Researcher: The target is a VOC family protein from Streptomyces: MGRELRPTGPARTPVGARRRTARTGRRRRLTGHGHHDVPTRPPTRPPRRTDMSRPRLRHLALVVEDAAAAAHFYCETLQMEEFHQDPDGSRFVTDGYINLALIQRALDGDVPVGFNHFGFEVPDVASTAERLTGHGVAEPVLRGGDRPFAEYRATDPEGNWFDLSEHGFLPPDRRS

The starting design is a 64-residue minibinder: GEEERQAAIEKLLAIYHLLKGMLQRAEAAGEAAGYKSPELKEMVDLLRSMMFATMQALKALRAQ

Where do they meet?

Modeller: Mostly at target loops. On the binder's first helix, Y16 lies against target L107 and hydrogen-bonds to its backbone, while K20 forms a salt bridge with target D108. The binder's loop residue Y35 touches target G145, and its second helix meets target R3, P87, D88 and L107, plus the strand residues G89 and Q104. Every structure and outcome here is computed, and none is measured in an assay.

Researcher: Binder M55, on the second helix, touches target Q104 and L107. Might changing M to S at position 55 be expected to weaken binding?

Modeller: No, predicted binding improves, and this becomes the baseline. S55 keeps only the L107 contact and the binder shifts, bringing its Y16 against target D108 and its Y35 against target G144. A smaller side chain probably lets the helices settle more favorably.

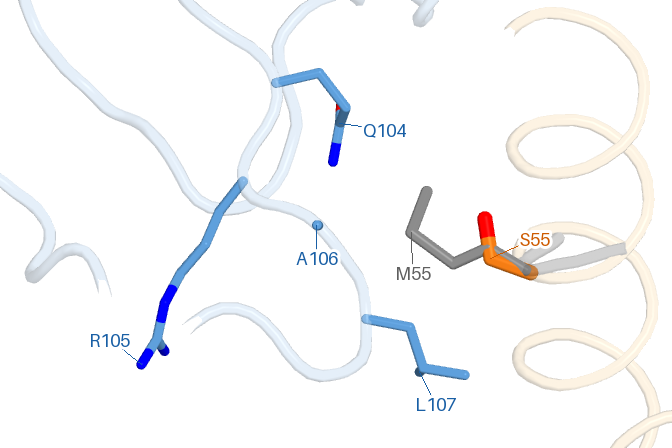
M to S at position 55 beside target Q104 to L107, with the old side chain gray, the new one orange and target residues blue. Dashes in these pictures mark polar contacts in a single prediction; only those that persist from model to model count as bonds in the text.

Researcher: Suppose that serine beside target L107 is replaced, S to N at position 55. Would that be an upgrade?

Modeller: No, a large predicted downgrade, so serine stays. The binder has no reliable placement on the target. Asparagine's larger amide may fit poorly so close to L107.

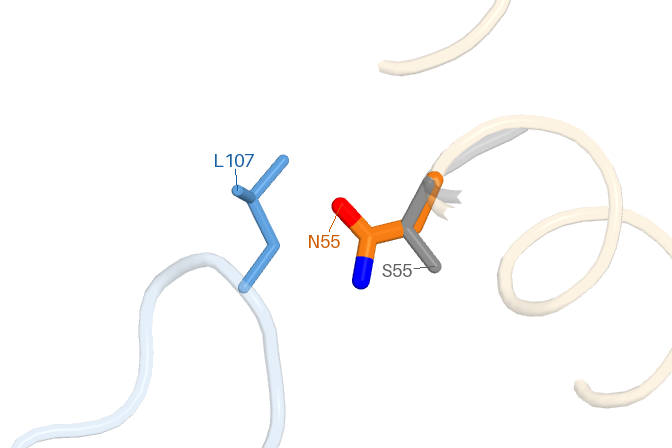
S to N at position 55, with target L107.

Researcher: Binder F52, on the second helix, rests against target D88, G89 and Q104. Is binding impaired by F to I at position 52?

Modeller: Yes, severely in the prediction, and no convincing complex emerges. Glycine leaves the target's backbone accessible, and a flat ring probably covers that surface better than branched isoleucine can.

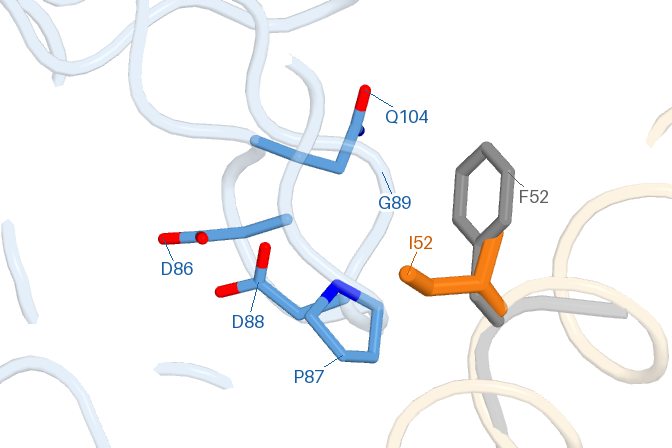
F to I at position 52, overlaid on the baseline pose, with target D86 to G89 and Q104.

Researcher: Binder H17, on the first helix, just grazes target D108. Might H to Y at position 17 give poorer binding?

Modeller: Yes, much poorer binding is expected, with no dependable pose. The larger ring may be hard to accommodate, though histidine's slight contact does little to explain such a loss.

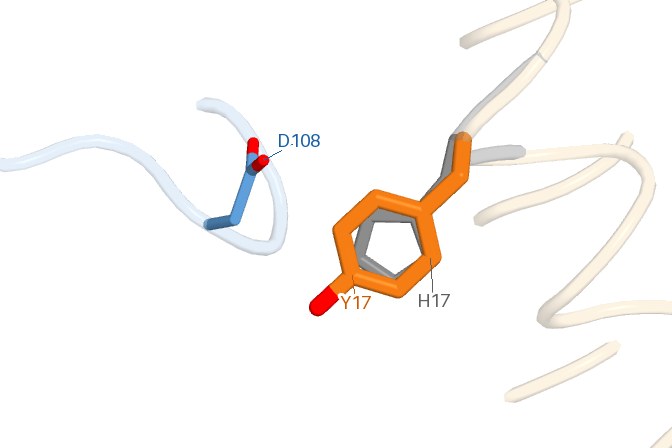
H to Y at position 17, overlaid on the baseline pose, with target D108.

Researcher: Binder Y16 now touches target L107 and D108 and hydrogen-bonds to D108. Would swapping Y to R at position 16 be an upgrade?

Modeller: No, a steep predicted downgrade that leaves the binder's placement uncertain. Arginine could in principle pair with aspartate, but this spot seems to need tyrosine's combination of a ring against the leucine and a hydrogen bond.

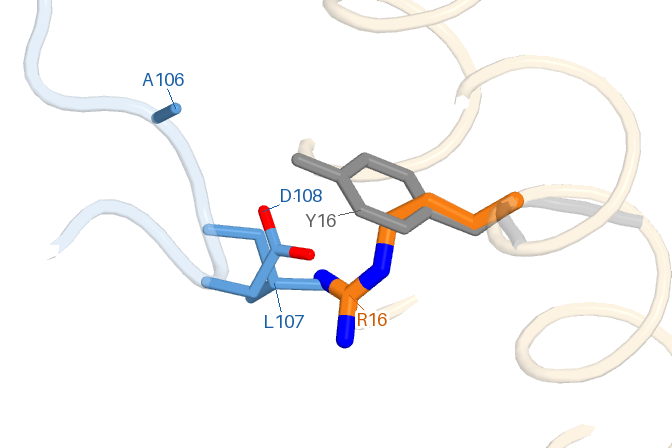
Y to R at position 16, overlaid on the baseline pose, with target A106, L107 and D108.

Researcher: Binder G30, on the first helix, has no lasting target contact, while R48, on the second, touches target P87 and D88. Is binding impaired by G to Y at position 30 together with R to T at position 48?

Modeller: Not at all; predicted binding is enhanced, and both changes join the baseline. Y30 makes no consistent contact either, and T48 keeps both partners. The pose shifts, and binder K59 gains a hydrogen bond to the backbone of target E65. Replacing glycine may steady the helix, and threonine may fit more compactly, but neither change can be credited alone.

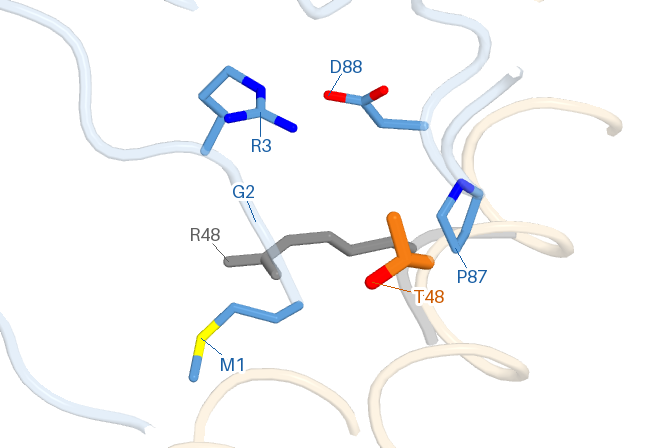
R to T at position 48, with target M1 to R3, P87 and D88.

Researcher: Next door, binder S49 touches target P87. Might S to V at position 49 weaken binding?

Modeller: Yes, poorer binding is expected. V49 still touches P87, so the contacts don't explain it. Valine's branching near the backbone may suit this helical position less well.

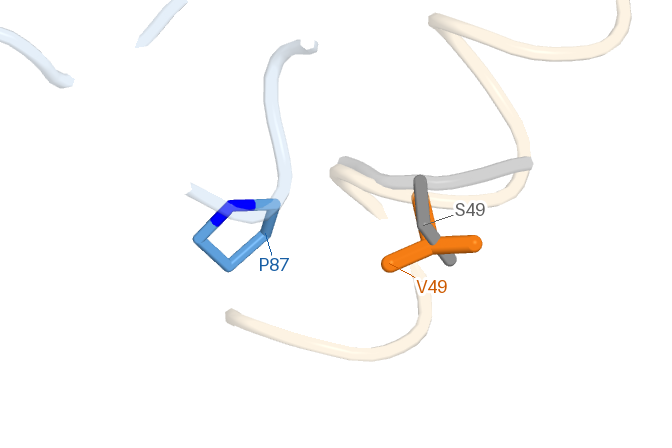
S to V at position 49, with target P87.

Researcher: Binder L58, late in the second helix, only brushes target L107. Suppose someone changes L to V at position 58. Is that an upgrade?

Modeller: Yes, a predicted upgrade, and it enters the baseline. V58 sits against L107, and binder K59 now reaches that leucine too. The shorter hydrophobic side chain probably lets this end of the helix nestle around it.

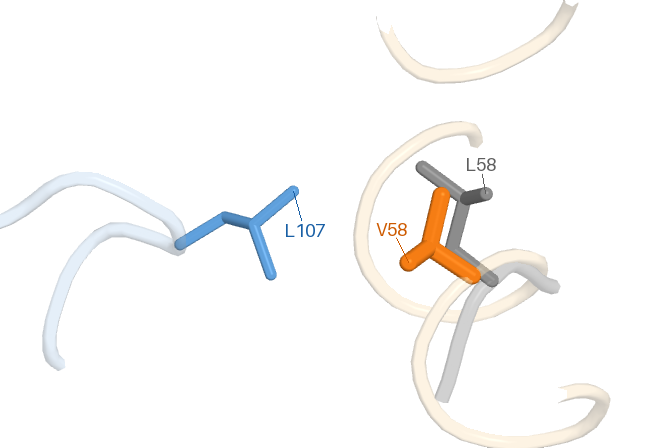
L to V at position 58, with target L107.

Researcher: Binder L18, on the first helix, makes no regular contact with the target. Is binding impaired by L to E at position 18?

Modeller: No, predicted binding is preserved, and the baseline keeps leucine. E18 also stays out of the interface, which probably explains why the charge is tolerated.

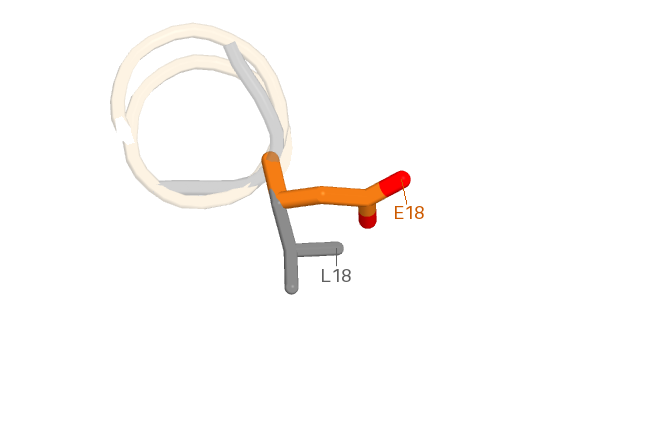
L to E at position 18, with the earlier binder overlaid on the variant's pose and no target residue near enough to draw.

Researcher: Binder E27, on the same helix, also lacks a stable target contact. Might E to F at position 27 bind more poorly?

Modeller: Yes, far poorer binding is expected, and no trustworthy pose is found. The contacts offer no explanation, so a position without a target partner cannot be assumed free to vary.

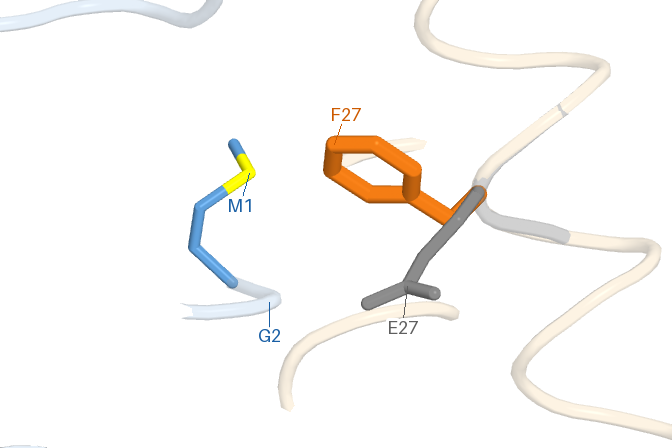
E to F at position 27, overlaid on the baseline pose, with target M1 and G2.

Researcher: Binder T48 touches target P87 and D88, and binder S55 touches target L107. Suppose one step combines T to K at position 48 with S to D at position 55. An upgrade?

Modeller: No, a predicted downgrade. K48 keeps P87 but loses D88, while D55 touches L107 and hydrogen-bonds to its backbone. Binder K59 moves its hydrogen bond from the backbone of target E65 to that of R105. From this step alone, either change could be responsible.

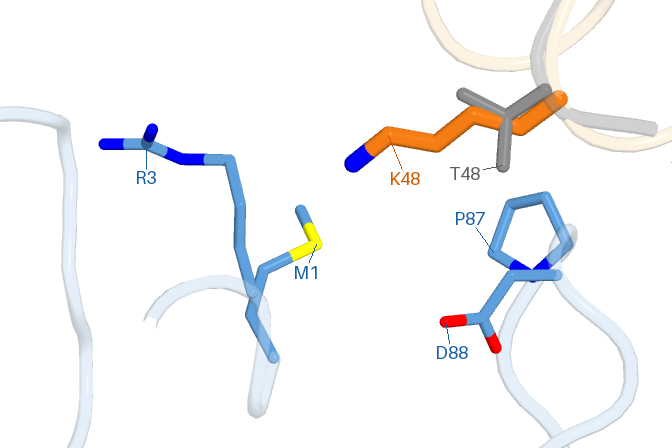
T to K at position 48, with target M1, R3, P87 and D88.

Researcher: Is binding impaired by S to D at position 55 alone, replacing just the serine against target L107?

Modeller: Yes, it is impaired in the prediction. The bond to the L107 backbone and the switch by binder K59 both recur, so aspartate suffices for those effects. An added hydrogen bond need not be a gain. With methionine, asparagine and aspartate all trailing serine, small size seems to matter more here.

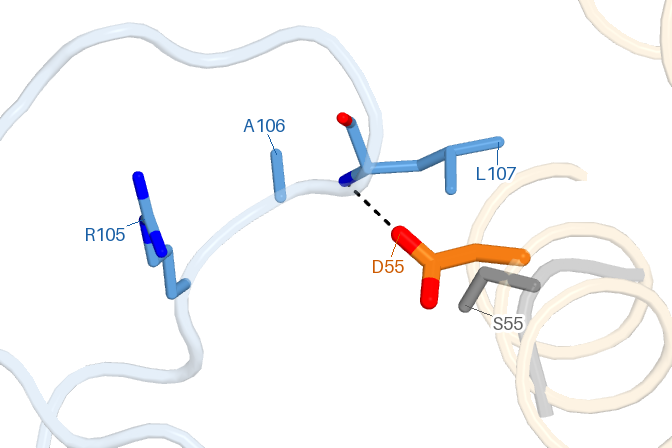
S to D at position 55, with target R105, A106 and L107.

Researcher: Back to binder F52, over target D88, G89 and Q104. Might F to Y at position 52 weaken binding?

Modeller: No, similar binding is expected, and phenylalanine stays. Y52 meets the same residues, which suggests that the ring does the work and the hydroxyl adds little.

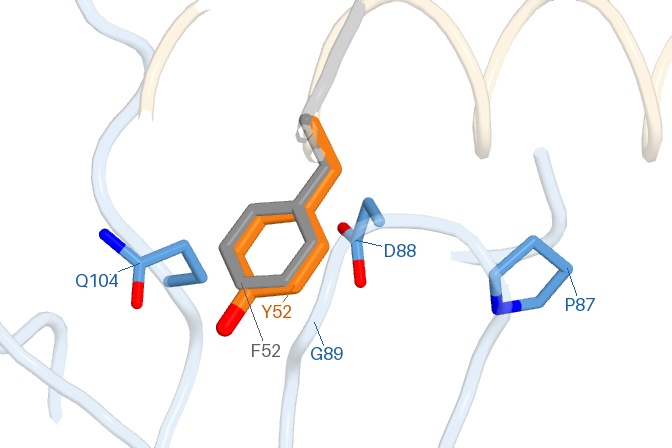
F to Y at position 52, with target P87, D88, G89 and Q104.

Researcher: Suppose that same ring is replaced, F to N at position 52, along with H to Y at position 17, where histidine skims target D108. Would that be an upgrade?

Modeller: No, a large predicted downgrade. Y17 lies against D108, but N52 retains only target D88, losing G89 and Q104. Losing the ring plausibly hurts, yet Y17 also fares badly alone, so the blame cannot be divided.

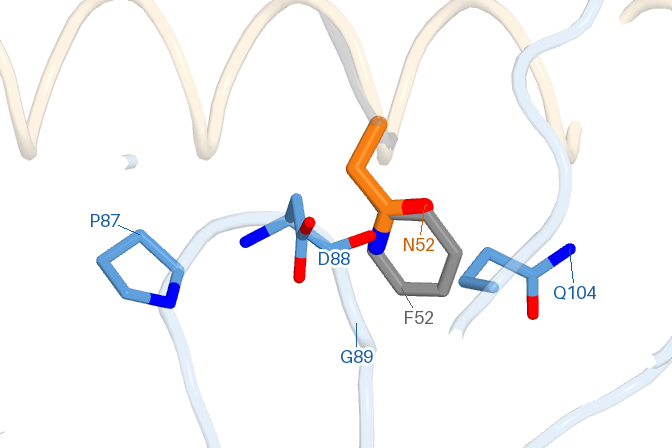
F to N at position 52, with the earlier binder overlaid on the variant's pose beside target P87, D88, G89 and Q104.

Researcher: Binder Y16 still leans on target L107 and hydrogen-bonds to target D108. Is binding impaired by Y to E at position 16?

Modeller: Yes, predicted binding falls sharply, with no well-defined complex. Glutamate removes the ring and may repel D108. Since arginine also does badly, the loss of tyrosine's shape is a likelier common cause than the sign of the charge.

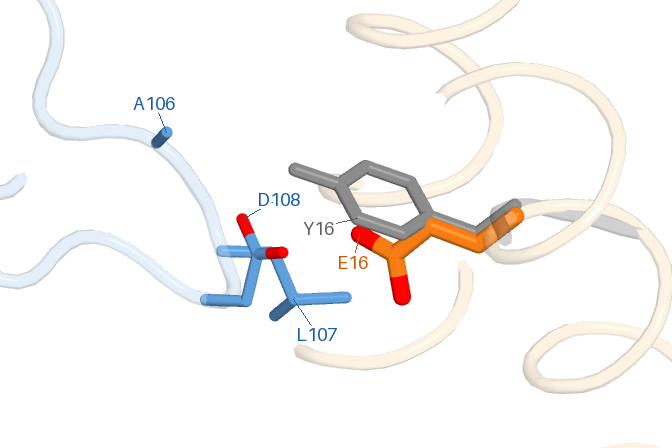
Y to E at position 16, overlaid on the baseline pose, with target A106, L107 and D108.

Researcher: Binder D45, on the second helix, touches target P87. Might D to L at position 45 give poorer binding?

Modeller: No, similar binding is expected, and the baseline is unchanged. L45 also touches P87, so the contact apparently needs no charge and gains little from a greasier partner.

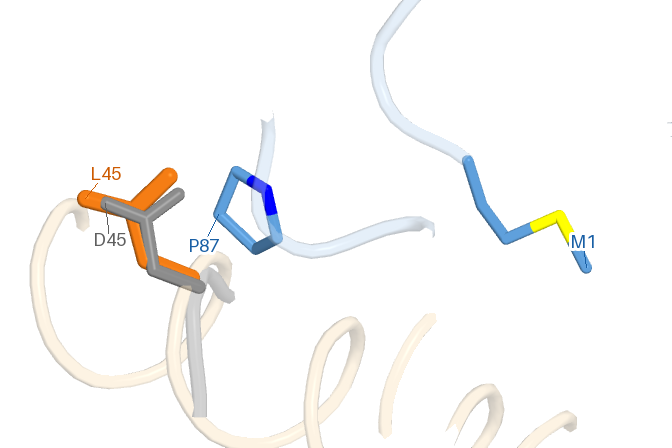
D to L at position 45, with target M1 and P87.

Researcher: Suppose that aspartate by target P87 is lengthened instead, D to E at position 45. Is that an upgrade?

Modeller: No, more of a wash in the prediction, so aspartate stays. E45 keeps the proline contact, which seems undemanding about side-chain length too.

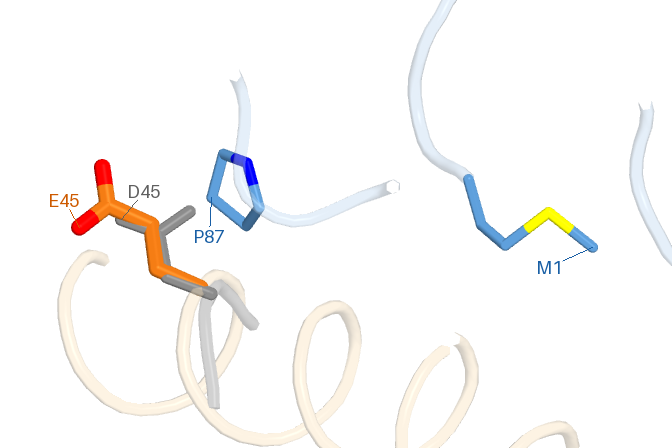
D to E at position 45, with target M1 and P87.

Researcher: Binder L13, on the first helix, makes a glancing contact with target L107. Is binding impaired by L to I at position 13?

Modeller: No, modelled binding is preserved, and leucine is kept. I13 has no persistent target contact, and binder K59 loses its touch on L107. Both contacts therefore look dispensable.

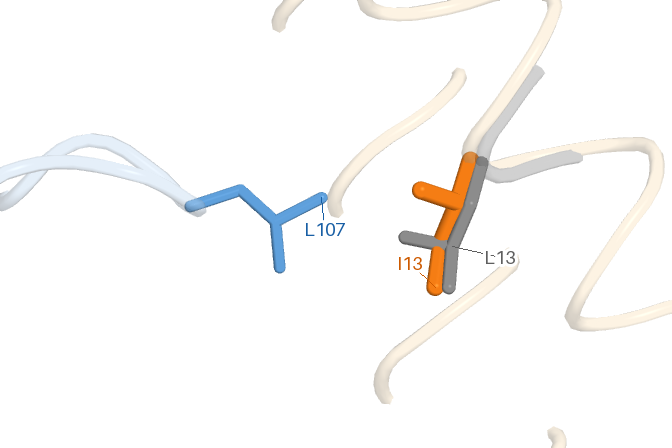
L to I at position 13, with target L107.

Researcher: Binder Y35, in the loop, lies against target G144 and G145. Might Y to F at position 35 weaken binding?

Modeller: No, binding is expected to be similar, and tyrosine stays. F35 covers the same glycines, suggesting that this contact comes from the ring and needs no hydroxyl.

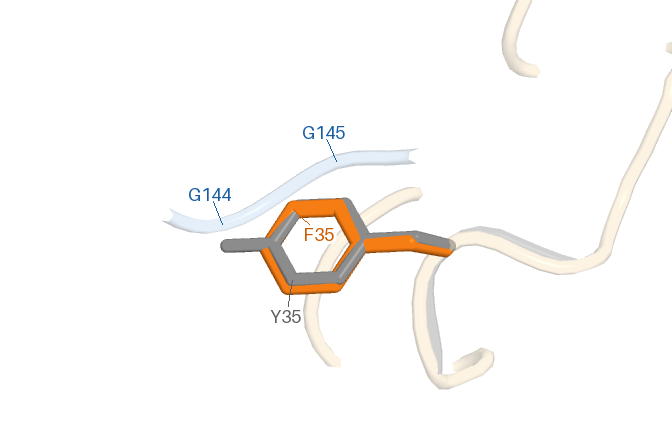
Y to F at position 35, with the earlier binder overlaid on the variant's pose beside target G144 and G145.

Researcher: Which design comes out best overall?

Modeller: The one carrying G to Y at position 30, R to T at position 48, M to S at position 55 and L to V at position 58. It is predicted to bind far better than the start, with a confidently modelled interface.

Its sequence is: GEEERQAAIEKLLAIYHLLKGMLQRAEAAYEAAGYKSPELKEMVDLLTSMMFATSQAVKALRAQ

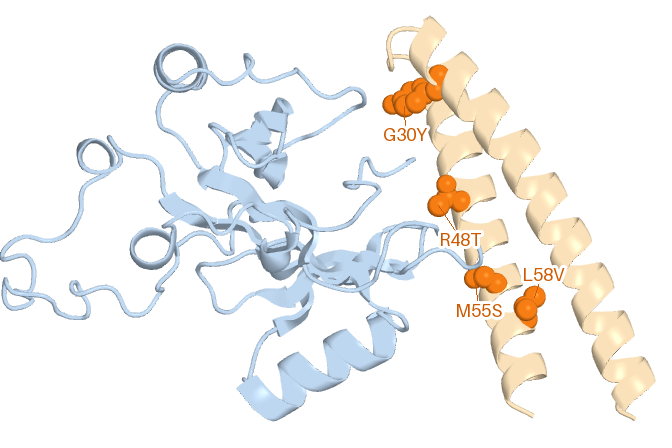
The whole final complex, with the target pale blue, the binder pale orange and side chains that differ from the start as orange spheres.

Researcher: So what does this target want from a binder?

Modeller: The predictions favor a close fit around target L107 and D108. On the binder, that means tyrosine at 16 for its ring and hydrogen bond, a small serine at 55 and a compact hydrophobic valine at 58. Binder K20 pairs with target D108 and binder K59 bonds to the backbone of target E65, though neither lysine is varied.

They also favor an aromatic ring, phenylalanine or tyrosine, at binder position 52 over target D88, G89 and Q104. Either ring serves at 35, against target G144 and G145. Near target P87, binder position 45 is tolerant, 49 prefers serine to valine, and threonine at 48 is favored in company with tyrosine at 30.

The binder changes they disfavor are arginine or glutamate at 16, losing the ring at 52, larger side chains at 55, tyrosine at 17 and phenylalanine at 27.